# Side-chain choices in a minibinder against the RASAL3 Ras-GAP domain

The target was the Ras-GAP domain of human RAS protein activator like-3 (RASAL3). The site was a largely helical surface with a few loops, where hydrophobic residues lay among charged ones.

Target sequence: GRAQALVTDLGTAELARCGGREALLFRENTLATKAIDEYMKLVAQDYLQETLGQVVRRLCASTEDCEVDPSKCPASELPEHQARLRNSCEEVFETIIHSYDWFPAELGIVFSSWREACKERGSEVLGPRLVCASLFLRLLCPAILAPSLFGLAPDHPAPGPARTLTLIAKVIQNLANRAPFGEKEAYMGFMNSFLEEHGPAMQCFLDQV

Starting minibinder, 63 residues: MTVKELAKRILESLENPSEDDPYYIAIRVLVKGEDNPEFDEEYFKQNAKLFKEAEEILKPYLQ

Modelled complex:
Amino acid sequence: GRAQALVTDLGTAELARCGGREALLFRENTLATKAIDEYMKLVAQDYLQETLGQVVRRLCASTEDCEVDPSKCPASELPEHQARLRNSCEEVFETIIHSYDWFPAELGIVFSSWREACKERGSEVLGPRLVCASLFLRLLCPAILAPSLFGLAPDHPAPGPARTLTLIAKVIQNLANRAPFGEKEAYMGFMNSFLEEHGPAMQCFLDQV
Amino acid sequence: MTVKELAKRILESLENPSEDDPYYIAIRVLVKGEDNPEFDEEYFKQNAKLFKEAEEILKPYLQ
Repeated sequence: GRAQALVTDLGTAELARCGGREALLFRENTLATKAIDEYMKLVAQDYLQETLGQVVRRLCASTEDCEVDPSKCPASELPEHQARLRNSCEEVFETIIHSYDWFPAELGIVFSSWREACKERGSEVLGPRLVCASLFLRLLCPAILAPSLFGLAPDHPAPGPARTLTLIAKVIQNLANRAPFGEKEAYMGFMNSFLEEHGPAMQCFLDQV
Repeated sequence: MTVKELAKRILESLENPSEDDPYYIAIRVLVKGEDNPEFDEEYFKQNAKLFKEAEEILKPYLQ
């Protein structure tokens, strides 16, 4: 409808006006990024519930410790915590990549228009990056990190579950961005094999939505 | 949902918008209409080019 067209047009206009600053595109707080943010809040609530609701609520209620920072976790417990984190990330990853059947058609049209606009300007690889910046960086990962703000839980989770959700959100974000963990978060390096294993399927999902 | 509802949410969420951006002006017009005091005659005179650009942006969203 007209709301969808407005979001599409604002994104296309920003793309046309970005000049040589493509690296910052859709990562700053602009009219286009605010438009897609607000539009996603209005059209994607059911999508969030069906994709993340059950797994996030279960994680919020869990008493299992998934701390993997060796400065915060006894060395004897670290292998078990790492396995738990990996399994939880696997579960979240699976529900996301299999969510295509209930993905909001309205967002699919916006994302398709962005991919086409990028192709027309000779920057075809840019389209999936803009989709990722909106879908993962502005919706899915924030919803995992702060589920009460996205209607997935009634309250902010307790410190233990909150830490687990933070670690999961970091993994999913790095997976979607194709960004391995480096020196800044060296204790997350054990998850780089997860990123390598699931990267192709994540990129396939980003091409489909 | 309506385009006006989305425009209201966008306008309310913005921080430090550029008053020189014709898309921002179009969003404000879509939300507030022509009888809003913020779009007085003096403002229109000083920004005539921007309002002509905003008018072109608005066309697809008007009947």

All structures and outcomes were computed rather than measured, with each effect judged by comparing how predicted interfaces scored. Every variant was made from the baseline, meaning the best design up to that point, and all replacements were in the binder.

## 1. L14F

L14F, in helix 1, was predicted to be very helpful and became the baseline. The starting design had no reliable placement on the target, whereas this variant settled with F14 against target L31 and K34. The larger ring plausibly helped in this background by covering the leucine and the hydrocarbon stem of the lysine.

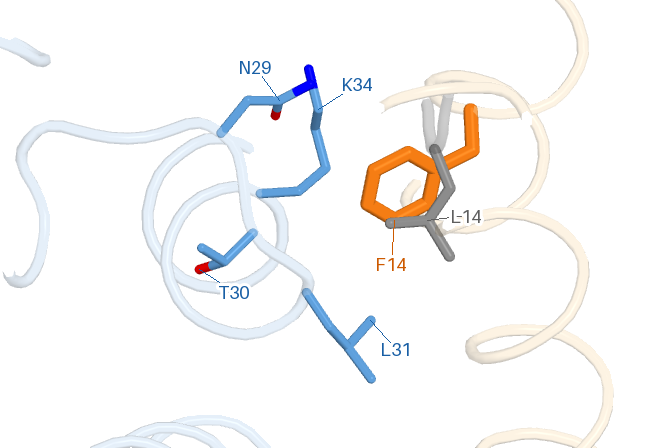
L14F, with the old side chain in gray, the new one in orange and target N29, T30, L31 and K34 in blue. Throughout, dashed lines are the polar contacts of just the one model drawn; only those that persist from model to model count as bonds in the text.

## 2. Y23S/D35E/Q46R

Together, Y23S/D35E/Q46R were predicted to be helpful and were carried forward. In helix 2, Y23 had hydrogen-bonded to the backbone of target R27; S23 bonded to target D37 instead and stayed against R138. The longer E35, in a loop, formed a salt bridge with target K72, although near the like-charged D69. In helix 3, R46 kept a hydrogen bond to the target's N29 backbone and added a salt bridge with E28. The new polar pairings may explain the gain, but no replacement was isolated here.

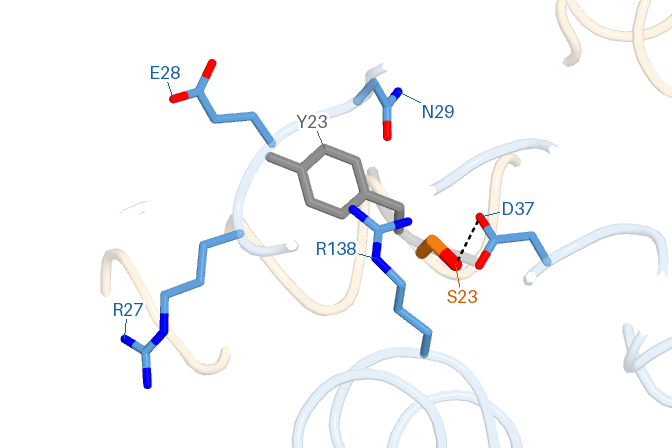
Y23S beside target R27, E28, N29, D37 and R138.

## 3. Y61W

Near the end of helix 3, Y61W was predicted to be severely harmful. Y61 had rested against target L6, and with tryptophan the binder could no longer be placed with confidence. The bulkier indole may not have fitted there.

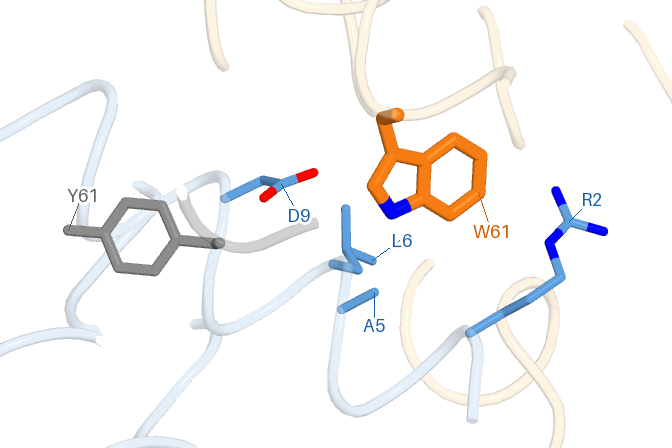
Y61W near target R2, A5, L6 and D9, with the old binder laid onto the new pose.

## 4. L6N

The helix 1 replacement L6N was predicted to be very harmful. Binder L6 had nestled among target A3, E38 and Y39, and the variant had no dependable pose. Asparagine is similar in size but polar, so burying it probably meant shedding water without gaining suitable hydrogen bonds.

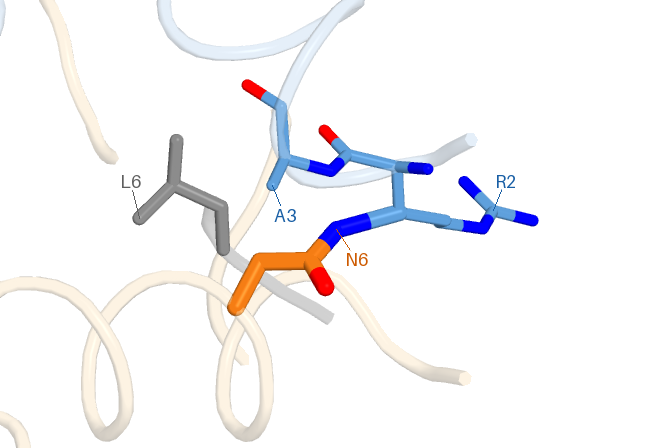
L6N near target R2 and A3, with the old binder superimposed on the new pose.

## 5. S13Q/F14E/V29G

S13Q/F14E/V29G was predicted to be strongly harmful. Binder S13 had touched target K34, while F14 had covered both that lysine and L31. Binder V29 had met target L145 and bonded through its backbone to K170. No credible pose remained. Removing hydrophobic side chains from two helices was a likely cause, and glycine may also have loosened helix 2.

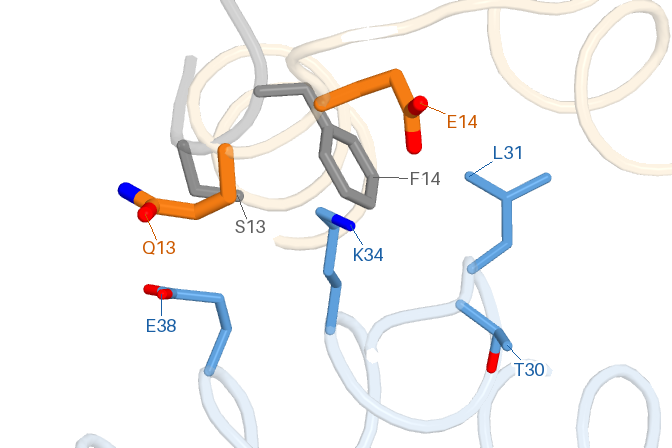
F14E and S13Q with target T30, L31, K34 and E38.

## 6. Y24G

In helix 2, Y24G was predicted to be harmful. Both residues only grazed target N29, so the local contact explained little. Elsewhere, binder S13 and L50 lost their contacts with target K34 and T30, respectively. Glycine's flexibility may have made the helix a poorer support.

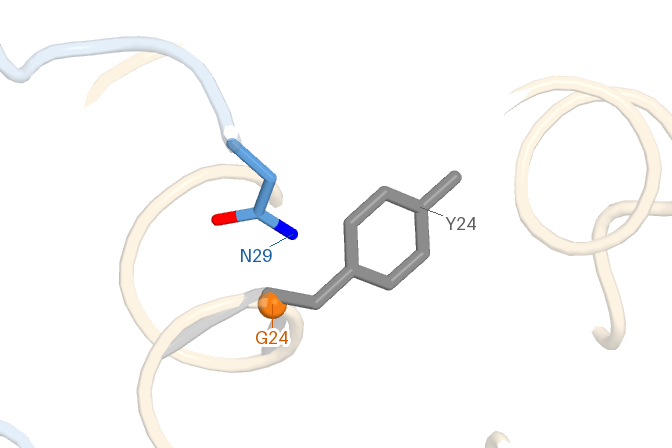
Y24G next to target N29.

## 7. F14M

F14M was predicted to be highly harmful. The ring had lain across target L31 and K34, and methionine left the binder without a convincing placement. Hydrophobicity alone apparently did not suffice in this background, perhaps because a flexible chain offered a less defined surface.

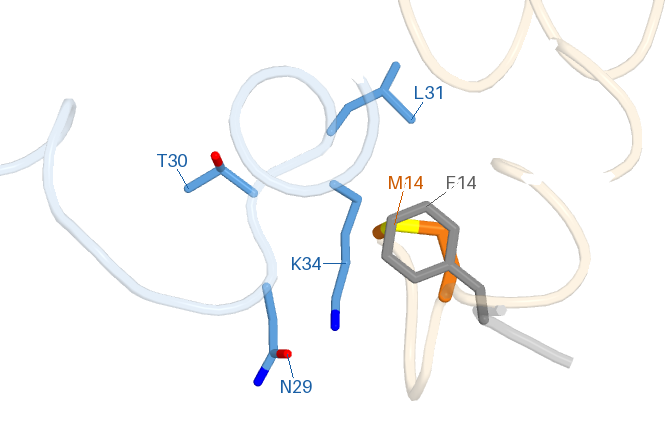
F14M alongside target N29, T30, L31 and K34.

## 8. G33D

The loop replacement G33D was predicted to be harmful. G33 had only brushed target K170 and K184, whereas D33 leaned on K184 and made a backbone hydrogen bond with it. Binder D21 also gained a salt bridge with target K41, although binder D20 left target L149. These contacts did not explain the decline; the loop may have needed glycine's backbone freedom.

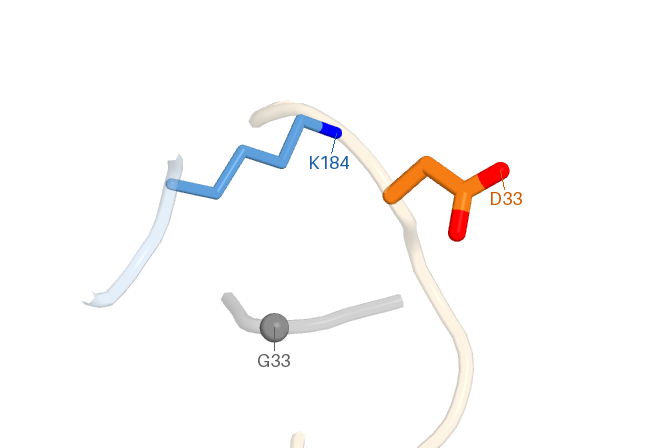
G33D beside target K184, with the old binder overlaid on the new pose.

## 9. A48T

A48T, in helix 3, was predicted to be slightly harmful. Neither residue made a lasting target contact, so any effect was presumably indirect. Threonine's branched side chain suits helices less well than alanine, and the changes elsewhere included nearby binder L50 losing touch with target T30.

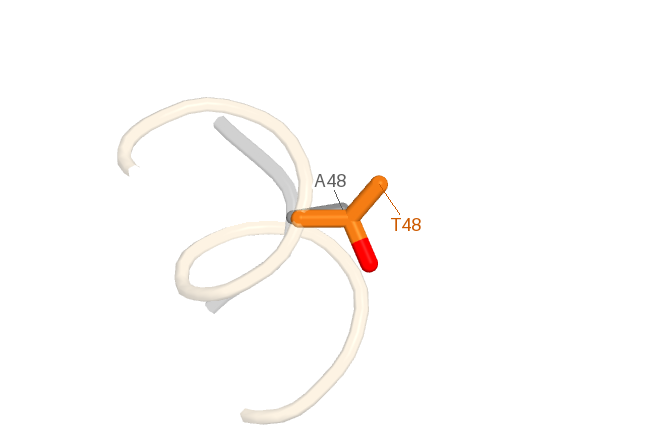
A48T, with no target residue close enough to be drawn.

## 10. D20M/Y24L/V29L

D20M/Y24L/V29L was predicted to be harmless but no improvement, so the baseline stood. M20 made less contact with target L149 than aspartate had, while L24 sat more fully against target N29. L29 preserved valine's contact with target L145 and its backbone bond to K170. Binder E35 lost its salt bridge with target K72, so gains and losses may have cancelled.

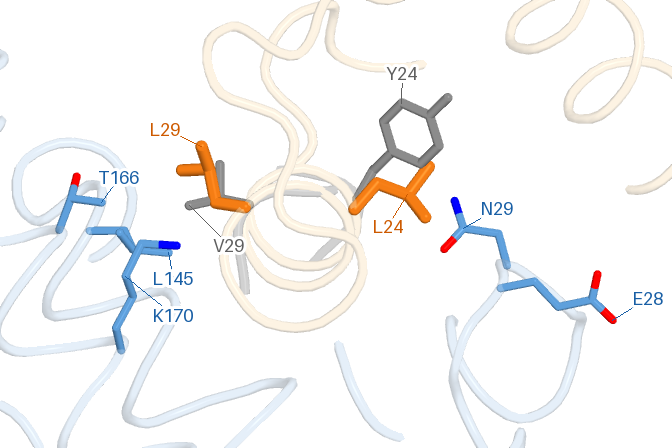
V29L and Y24L with target E28, N29, L145, T166 and K170.

## 11. K32M/L50S/L58F

The combination K32M/L50S/L58F was predicted to be very harmful. Binder K32 had bonded through its backbone to target K184, while L50 and L58 had contacted target T30 and L6, respectively. All three positions disengaged as the pose shifted, and binder V3 left target A3 and L6. A disrupted hydrophobic face on helix 3 was a plausible cause, though the replacements could not be separated.

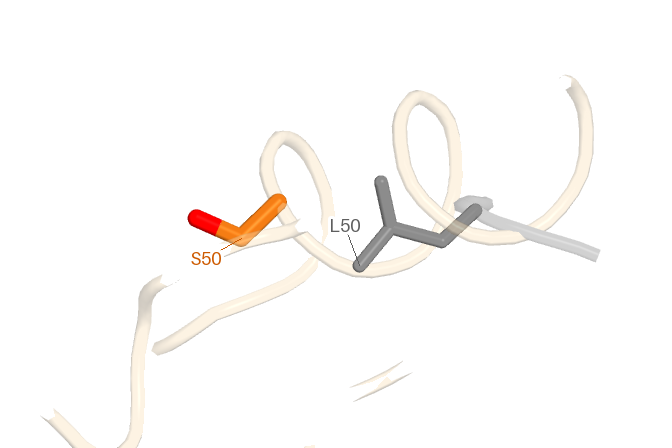
L50S, with the old binder laid onto the new pose and no target residue near enough to draw.

## 12. V3I/F14Y/I27Y

V3I/F14Y/I27Y was predicted to be harmful. I3 kept valine's contacts with target R2, A3 and L6. Y14 stayed against target K34 but traded hydrophobic contact with L31 for a hydrogen bond to its backbone. Y27 retained target R27 while losing isoleucine's contacts with E28 and L137. Which change mattered was unclear, but the added hydrogen bond evidently did not compensate.

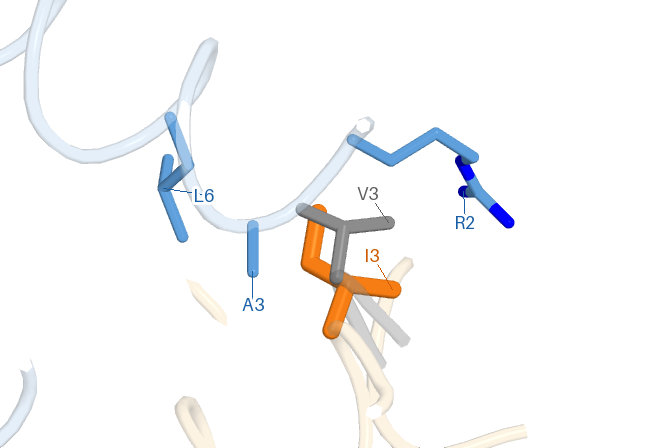
V3I with target R2, A3 and L6.

## 13. F14L/I27Y/L50V

F14L/I27Y/L50V was predicted to be slightly helpful and became the new baseline. Position 14, back to leucine, kept target K34 but lost L31, and Y27 again held only target R27. V50 reached target L31 as well as T30, and binder A54 also met that leucine. Helix 3 may thus have taken over covering target L31, which would explain why the phenylalanine was now dispensable.

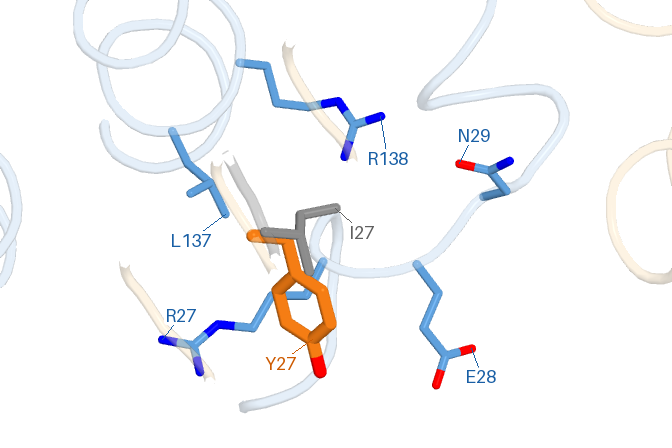
I27Y among target R27, E28, N29, L137 and R138.

## 14. E12D

Shortening a helix 1 side chain with E12D was predicted to be harmless, and the baseline stayed. Neither acid steadily touched the target. Elsewhere, binder R46 regained its backbone contact at target N29 and binder E53 formed a salt bridge with target R17, without a net benefit.

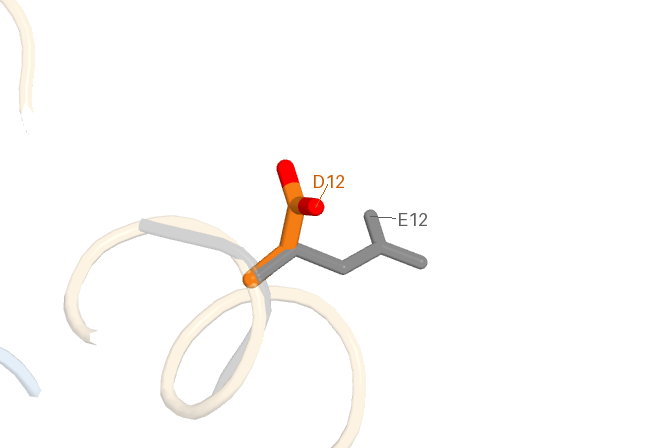
E12D, with no target residue within drawing distance.

## 15. Y27E/V50L/Q63E

Y27E/V50L/Q63E was predicted to be neutral and was not kept. E27 added a salt bridge to the existing contact with target R27. L50 touched target N29 and T30 rather than T30 and L31, and terminal position 63 stayed clear of the interface. The new charge pair may have offset losses, including binder L30's contacts with target C141 and L145.

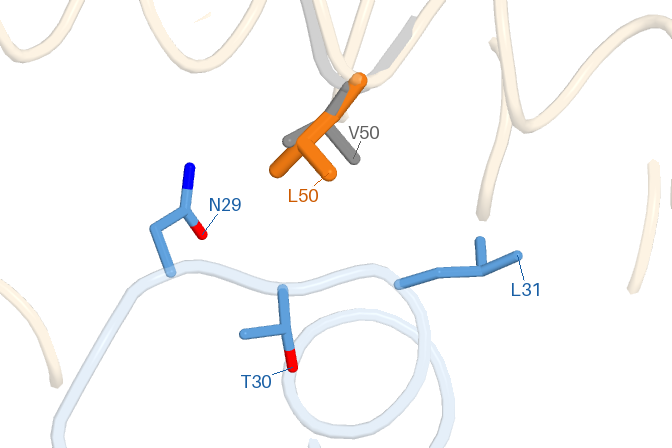
V50L beside target N29, T30 and L31.

## 16. S23Y

The reversion S23Y was predicted to be harmless, leaving the baseline unchanged. S23 had hydrogen-bonded to target D37 and R138, whereas Y23 spread across those residues and target K41, P142 and F150. Broad surface contact apparently substituted for the polar bonds, hinting that serine had not been the main source of the gain in variant 2.

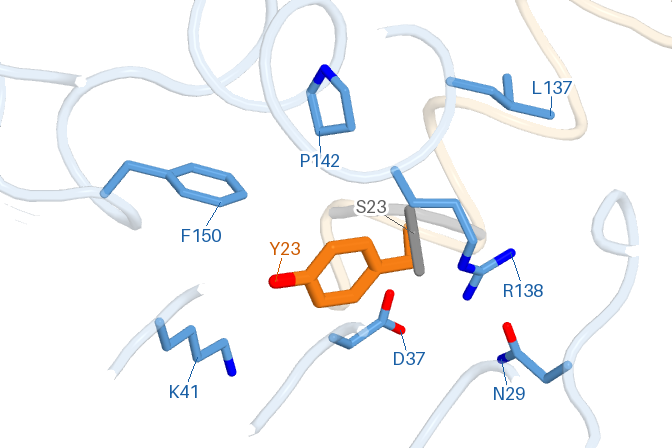
S23Y with target residues including D37, K41, R138, P142 and F150.

## The best design and what this target wanted

Variant 13 was the best overall, with a confidently modelled interface that ranked far above the start. Its net replacements were Y23S/I27Y/D35E/Q46R/L50V.

Final sequence: MTVKELAKRILESLENPSEDDPSYIAYRVLVKGEENPEFDEEYFKRNAKVFKEAEEILKPYLQ

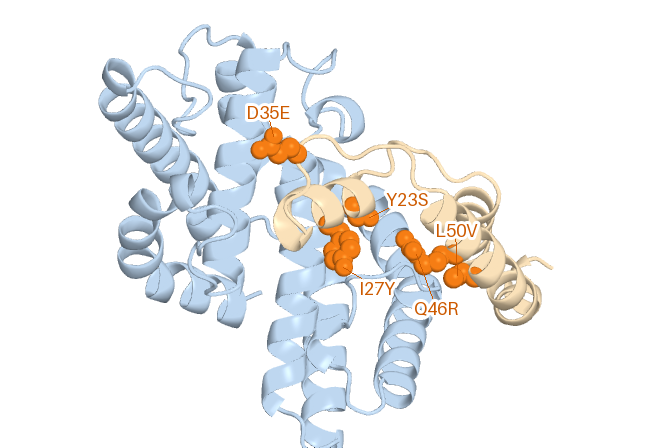
The final complex, with the target in pale blue, the binder in pale orange and side chains that differ from the start as orange spheres.

The predictions favored well-fitted hydrophobic side chains on all three binder helices. Binder V3, L6, L58 and Y61 covered the patch around target A3, L6 and Y39, with leucine preferred to asparagine at position 6 and tyrosine to tryptophan at 61. Target L31 appeared to want nonpolar cover, from either binder F14 or helix 3's V50, A54 and I57. In helix 2, P22, A26, L30 and V31 met the surface around target L137, P142, L145 and F150, though these binder positions were never varied.

Polar contacts looked more negotiable. The best design paired binder R9, D21 and E35 with target E38, K34 and K72, respectively. Binder position 23 accepted serine or tyrosine, and position 27 accepted tyrosine or glutamate alongside other replacements.

The predictions argued against making hydrophobic contact positions polar, putting glycine into helix 2, or exchanging the binder's loop G33 for aspartate. They favored preserving the overall fit over simply adding hydrogen bonds and salt bridges.